The target is 5-hydroxyisourate hydrolase from Actinomycetes.

Target sequence: MTDSLVDSPRLAAIAGPTTSLTTHILDLALGRPAVGVEIRLERHDPPDWSLVCTGVTGSDGRITTWSAPVGPGTYRLVADSGAYFEATSRPTFYPEITIQIRLESLPHYHVPILLSPYSYSTYLGS

Starting minibinder: SEQLMKELLEEAARDLRARYGDPDLPNRDVEITNYNLRQVAPGIYLWDVWFRTAKGTPGYQLYRYEQ

Folding the sequences together gives this model.
């Protein structure tokens, strides 16, 4: 019988931190939530990016849950702002918006987006 | 050391294949895309491992390693 001590597992898999990630898009030109905006969530896996999942903003302009777990890592939110403005016959400077973020040890991250046809801003919310 | 890191990477790859490998593929491959080893106490380490399945699905696994 072969001695398996050389190949014995030394790593114990344990539960990592779980993180919730939420976002909210406000249409500042109309003064209301941006409804129906498609957002891709992608993780940085150098040198490339991997699709984690896609979400769509609800009637309150929010994505509060993603269809896949979100763990630590560098991510980007890629919002289809072009299709959103096109649906209301408004021109925009932004065919899409990309926001790169770091998710570390906090249990929750909120990423609001203030969106206009020719300007946007974002910040770390709560 | 370099030899220890190689051994730990091989052990993690075996565990990830068993947990997340695609049963429809011959070798049930996963790819470790990044990792980070940090000491939390004398002789006790936490190891963050980022990976991707053969279908491109991103994953994350945390390990505890004791010397």
């Amino acid at each position: 019988m072969t001695d398996s001590l050389v190949d014995s597992p030394r790593l114990a898999a344990i539960a990592g931190p779980t993180t919730s990630l939420t976002t909210h898009i406000l249409d500042l030109a109309l003064g209301r939530p941006a409804v129906g905006v498609e957002i891709r969530l992608e993780r940085h896996d150098p040198p490339d990016w991997s699709l984690v999942c896609t979400g769509v903003t609800g009637s309150d302009g929010r994505i509060t849950t993603w269809s896949a777990p979100v763990g630590p890592g560098t991510y980007r939110l890629v919002a289809d702002s072009g299709a959103y403005f096109e649906a209301t016959s408004r021109p925009t400077f932004y065919p899409e918006i990309t926001i790169q973020i770091r998710l570390e040890s906090l249990p929750h991250y909120h990423v609001p987006i203030l969106l206009s046809p020719y300007s946007y801003s974002t910040y770390l919310g709560s | 050391s370099e030899q220890l890191m190689k051994e730990l990477l091989e052990e993690a790859a075996r565990d990830l294949r068993a947990r997340y490998g695609d049963p429809d593929l011959p070798n049930r491959d996963v790819e470790i895309t990044n990792y980070n080893l940090r000491q939390v106490a004398p002789g006790i380490y936490l190891w963050d491992v980022w990976f991707r399945t053969a279908k491109g699905t991103p994953g994350y696994q945390l390990y505890r390693y004791e010397q």

All structures and binding changes here are computed from modelled interfaces, not measured.

## Mutant 1: W50Y

With W50Y, predicted affinity is lower. W50, on the binder's second strand, rests against target R43 and P72 and hydrogen bonds to the P72 backbone. The tyrosine mutant cannot be placed reliably on the target, so its contacts are unknown. A smaller ring with its donor in a different spot probably cannot do both jobs. The starting design remains the running best.

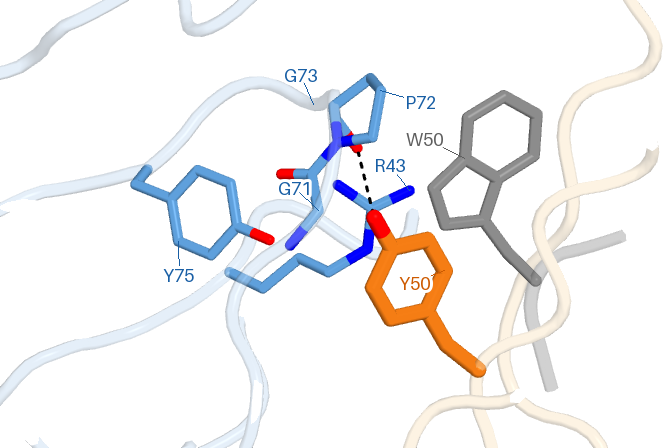
W50Y near target R43, P72 and G73, with the old side chain in gray, the new one in orange and target residues in blue. Only one of the repeated predictions is pictured each time, with dashes for its possible hydrogen bonds; a bond that most other predictions lack is treated as absent in the text.

## Mutant 2: F51L/R64H

F51L/R64H is expected to reduce affinity sharply. Binder F51, on the second strand, hydrogen bonds through its backbone to target R43. Binder R64, on the third, pairs backbone to backbone with target A12 and touches I14. Either replacement could in principle keep those hydrogen bonds, but no dependable model of the complex emerges. The loss cannot be divided between the edits, and both are dropped.

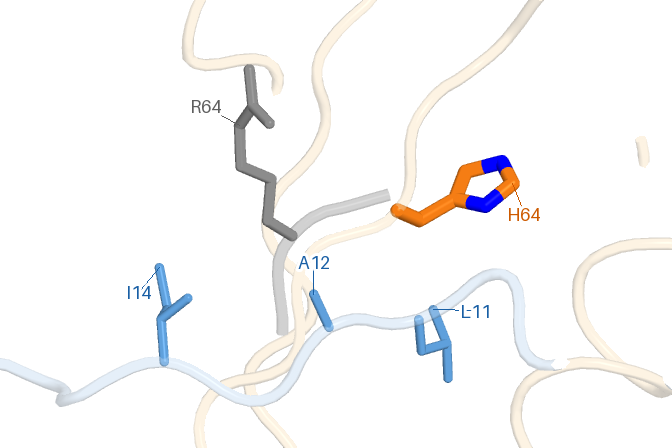
R64H beside target L11, A12 and I14, with the mutant overlaid on the earlier design's pose.

## Mutant 3: P58S

P58S is predicted to diminish binding greatly. P58 lies on the binder's third strand, against target S50 and V52. Serine gives up the nonpolar ring and loosens the backbone, either of which could explain why the binding mode becomes uncertain. Proline stays.

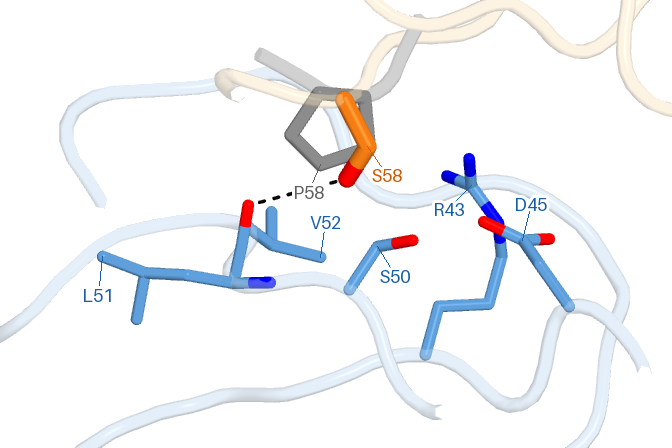
P58S with target S50, L51 and V52 among the surrounding residues.

## Mutant 4: Y60L

Predicted affinity falls with Y60L. The binder's Y60, also on the third strand, contacts target P72, and aromatic faces are good partners for proline rings. Leucine is hydrophobic but offers no such face, which may be the problem, though the mutant's placement is too uncertain to confirm it. The edit is not kept.

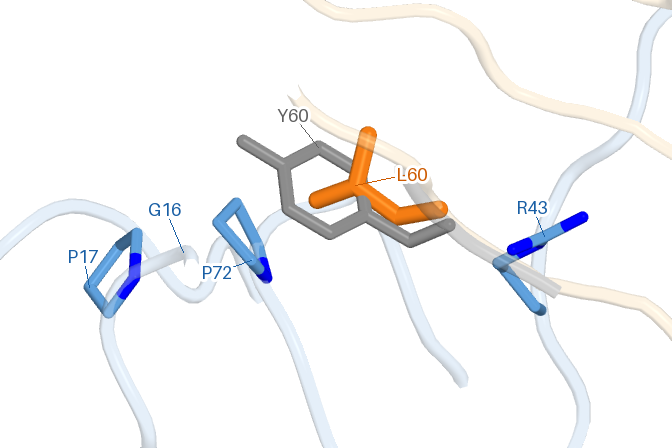
Y60L near target G16, P17 and P72, superimposed on the earlier design's pose.

## Mutant 5: Y63W

Y63W is expected to reduce affinity. From the binder's third strand, Y63 covers target L11, A12 and A13, right between binder residues that pair with the target's backbone. The tryptophan version has no trustworthy pose. Its larger ring may fit poorly where the two chains run so close, and the running best keeps tyrosine.

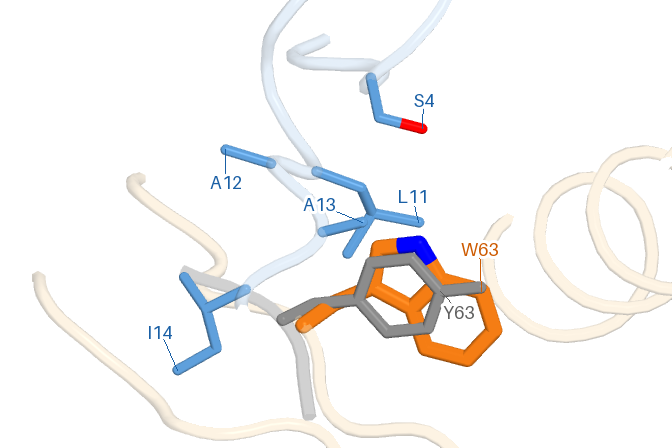
Y63W alongside target L11, A12, A13 and I14.

## Mutant 6: F51Q

For F51Q, predicted affinity is much lower, and the model finds no convincing placement. Binder F51 engages target R43 only through its backbone, so the contacts do not explain this. The phenyl ring may support the binder's own fold and hold the strand in position. That would also fit the loss with F51L/R64H, although that mutant has a second edit. F51 is retained.

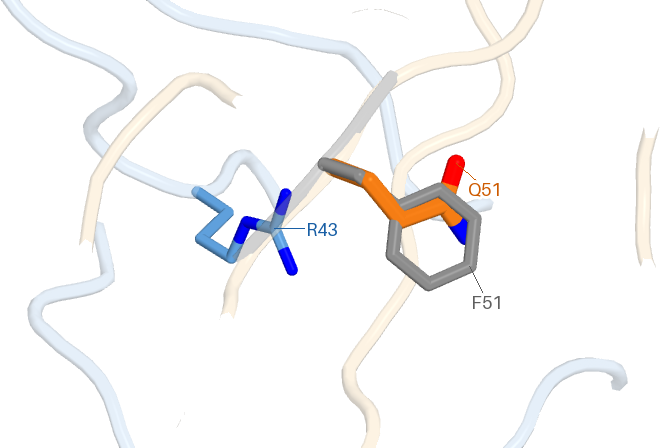
F51Q and target R43, with the mutant laid over the earlier design's pose.

## Mutant 7: L8Q/P58V

L8Q/P58V is predicted to diminish binding severely. L8, on the binder's first helix, makes a hydrophobic contact with target L11, and glutamine puts a polar amide there. At binder position 58, valine keeps a nonpolar group for target S50 and V52 but lacks proline's backbone constraint. With no reliable pose and both edits present, neither can be singled out, though P58S shows that position 58 is sensitive by itself. Neither edit goes forward.

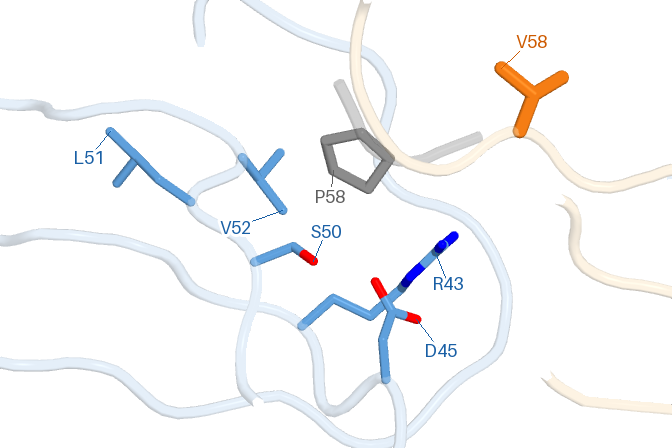
P58V near target S50, L51 and V52, shown on the earlier design's pose.

## Mutant 8: R52F

R52F is expected to enhance affinity. On the binder's second strand, R52 forms a salt bridge with target D45 and a hydrogen bond with S50. Phenylalanine gives up both and simply lies against S50.

Surface salt bridges often contribute little, since they compete with water and restrain a flexible side chain. A stiff ring that also suits a β-strand may be the better bargain here. This mutant becomes the running best.

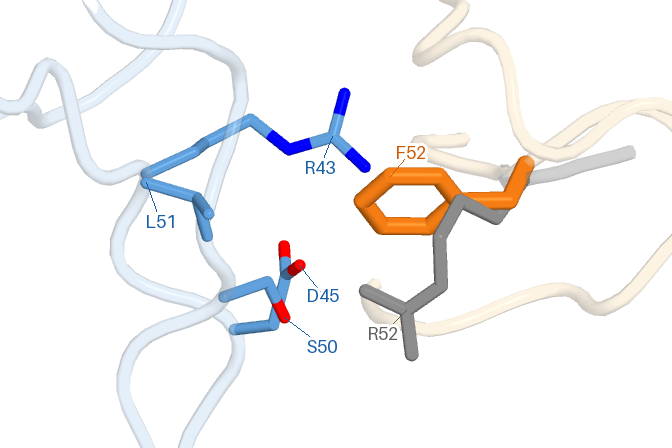
R52F among target R43, D45, S50 and L51, with the old binder overlaid on the new pose.

## Mutant 9: N34S/Y65F

Predicted affinity drops steeply with N34S/Y65F. In the running best, N34 on the binder's first strand touches target P46, while Y65 on the third strand lies against target R10 and L11. Serine shortens the first side chain, and phenylalanine removes the hydroxyl from the second. These modest changes leave the complex without a well-defined pose, and the old contacts do not reveal which matters. Both are discarded.

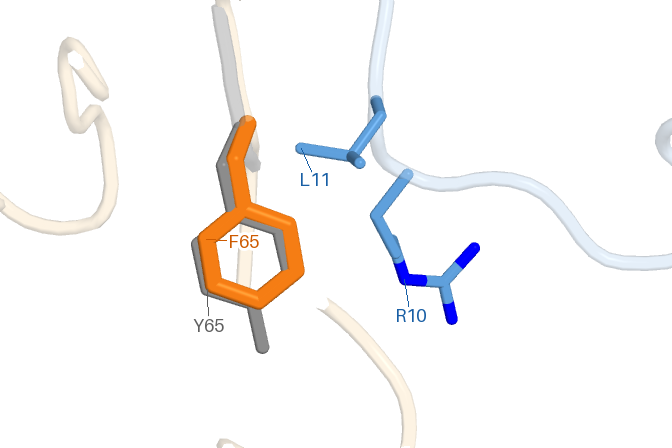
Y65F next to target R10 and L11, with the mutant superimposed on the earlier design's pose.

## Mutant 10: D15L

D15L leaves predicted affinity about the same. D15, on the binder's first helix, only grazes target A13, whereas leucine reaches target L11. A new hydrophobic contact sounds useful, but binder L8, E11, W47, Y63 and Y65 already surround that residue, so there may be little left to bury. The running best keeps D15.

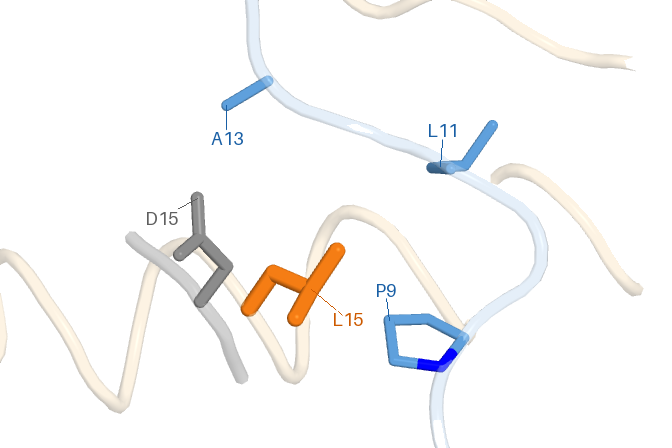
D15L with target P9, L11 and A13.

## Mutant 11: I44E/E66D

I44E/E66D is predicted to boost binding. Binder position 44, on the second strand, has no persistent target contact as either isoleucine or glutamate. In the loop after the binder's third strand, E66 only brushes target R10, but D66 forms a backbone-to-backbone hydrogen bond with it.

This extends the pairing that binder L62 and R64 make with target I14 and A12. It is a plausible source of the gain, but neither edit is tested alone, and I44E could act indirectly. Both join R52F in the running best.

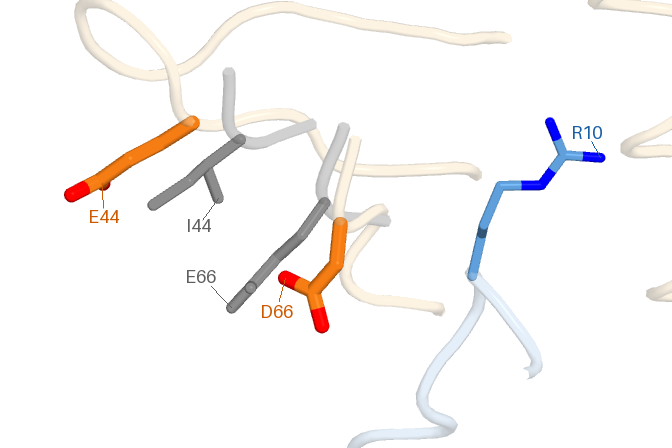
The binder edits E66D and I44E, drawn with target R10.

## Mutant 12: W47F

With W47F, predicted affinity is higher. This residue on the binder's second strand contacts target L11 both before and after the edit, so the contacts alone do not account for the gain. The smaller, wholly nonpolar ring may settle more easily among the other binder side chains around L11. W47F is carried into the running best.

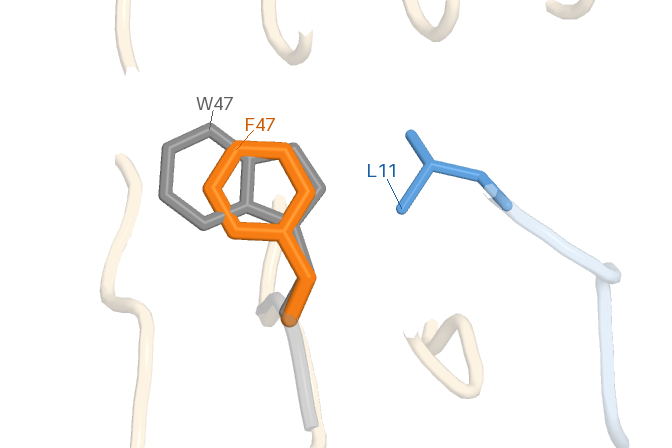
W47F beside target L11.

## Mutant 13: Y65L

Y65L has no appreciable effect on predicted affinity. Binder Y65 touches target R10 and L11, and leucine keeps only the R10 contact. Neither the ring nor the hydroxyl seems essential in this background. That casts some suspicion on N34S in the earlier N34S/Y65F mutant, without proving anything, since the replacement and background differ. Y65 stays.

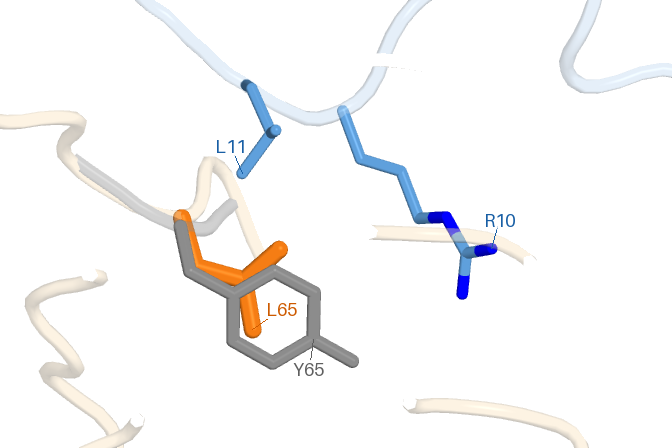
Y65L against target R10 and L11.

## Mutant 14: L62I

Predicted affinity is essentially unchanged by L62I. On the binder's third strand, L62 pairs with the backbone of target I14 and touches both I14 and G16. Isoleucine loses G16 but preserves the hydrogen bond and the I14 contact, which suggests that those are the important parts. The running best retains leucine.

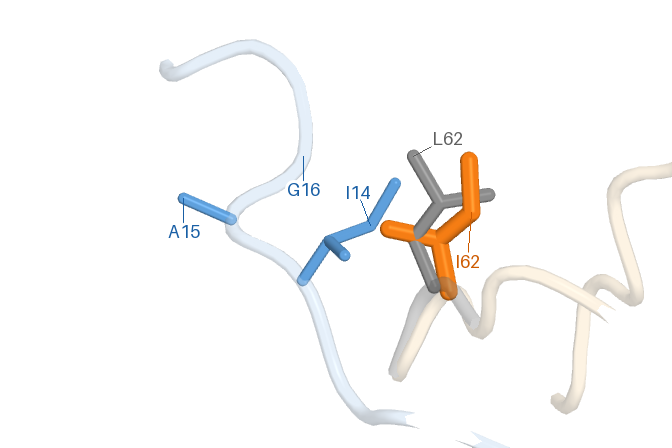
L62I next to target I14, A15 and G16.

## Mutant 15: E11F

E11F is expected to reduce affinity. In the running best, E11 on the binder's first helix lies against target P9, R10 and L11 and hydrogen bonds to the backbones of R10 and L11. Phenylalanine touches target V6 and L11 but cannot make those bonds.

The effects spread: binder E7 loses its salt bridge to target R10, and binder F47 loses contact with target L11. The carboxylate appears to hold this stretch of target where its neighbors can engage it, so E11 is kept.

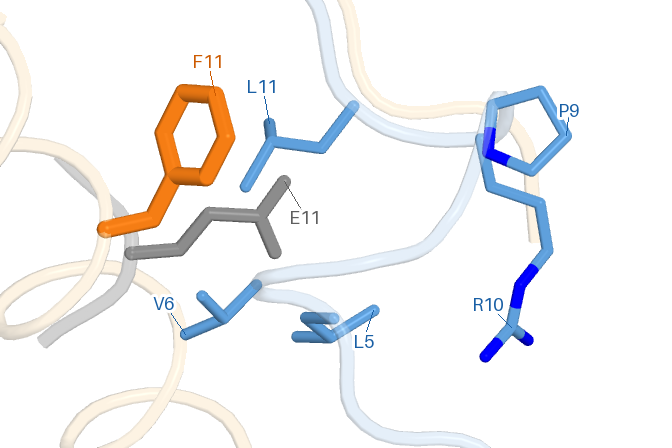
E11F with target V6, P9, R10 and L11.

## Mutant 16: Y63L

Y63L is predicted to diminish binding substantially. Leucine still contacts target L11, A12 and A13, just as binder Y63 does. Elsewhere, binder W50 even gains contact with target P72, and binder P58 with target V52, so the contacts do not explain the loss. Together with Y63W, the result suggests that this site depends on tyrosine's particular size and shape. The edit is dropped.

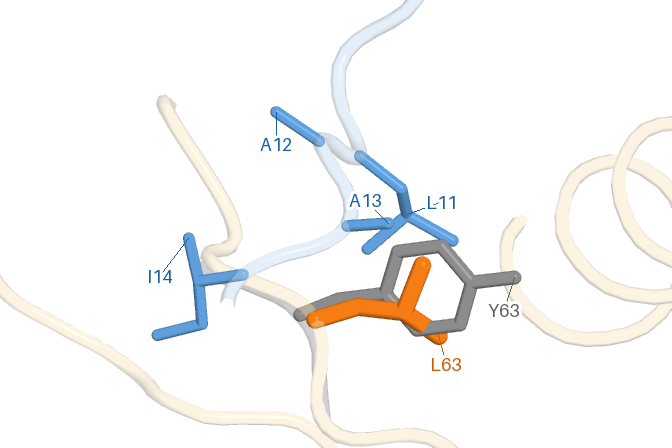
Y63L alongside target L11, A12, A13 and I14.

## Mutant 17: Y60K

Y60K gives much lower predicted affinity. The binder's contact from position 60 to target P72 disappears, and the lysine instead makes a backbone hydrogen bond to target T18 as the binder shifts. Binder T33, on the first strand, loses its hydrogen bonds to target R43 and D45 as well as its packing against D45. As with Y60L, the likely lesson is that an aromatic ring on P72 helps keep the binder seated. The running best is unchanged.

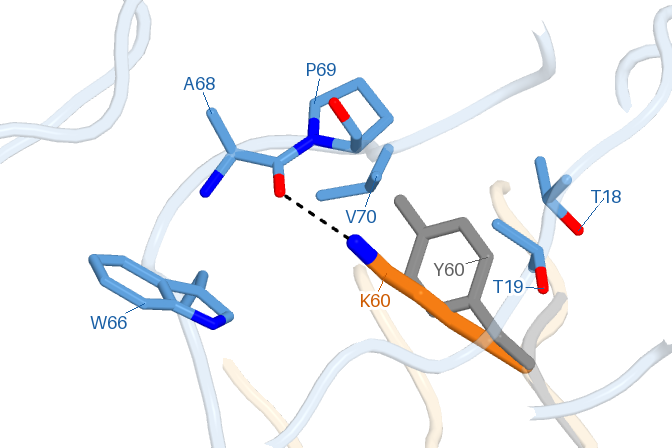
Y60K near target T18, A68, P69 and V70, with the old binder laid over the new pose.

## The overall best

The best design is mutant 12, which carries I44E/W47F/R52F/E66D. Its interface is modelled with confidence, and its predicted affinity is much higher than that of the starting design.

Final sequence: SEQLMKELLEEAARDLRARYGDPDLPNRDVEITNYNLRQVAPGEYLFDVWFFTAKGTPGYQLYRYDQ

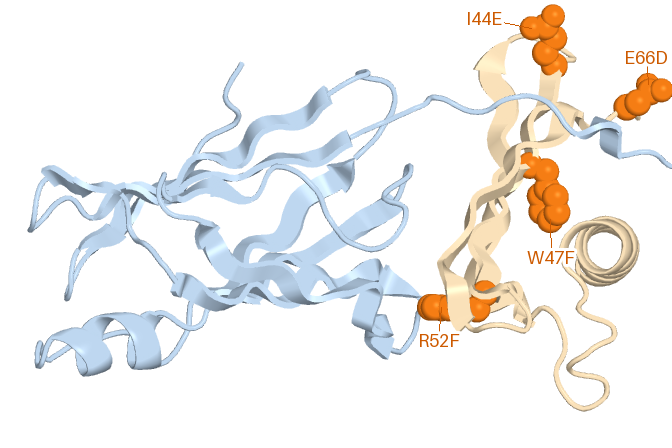
The final complex, with the target in pale blue, the binder in pale orange and the side chains that differ from the start as orange spheres.

The predictions favor a binder that pairs its backbone with the target's R10 to I14 stretch, here through L62, R64 and D66. Around target L11, they favor tyrosine at binder position 63, phenylalanine over tryptophan at 47, and glutamate at 11 to hydrogen bond with the target backbone. Binder L8 and the salt bridge from binder E7 to target R10 complete this patch, though neither is tested alone.

On the other side of the interface, around target R43, S50 and P72, the preferred binder residues are rings: W50, F51, P58 and Y60, with phenylalanine outperforming arginine at 52. Binder T33 adds hydrogen bonds to target R43 and D45.

There is some latitude in the binder, with leucine tolerated at 15 and 65 and isoleucine at 62, but no predicted gain. The changes to avoid are replacing the aromatics at 51, 60 or 63 with aliphatic or polar side chains, swapping tryptophan and tyrosine at 50 or 63, removing the proline at 58, and trading E11's hydrogen bonds for hydrophobic bulk.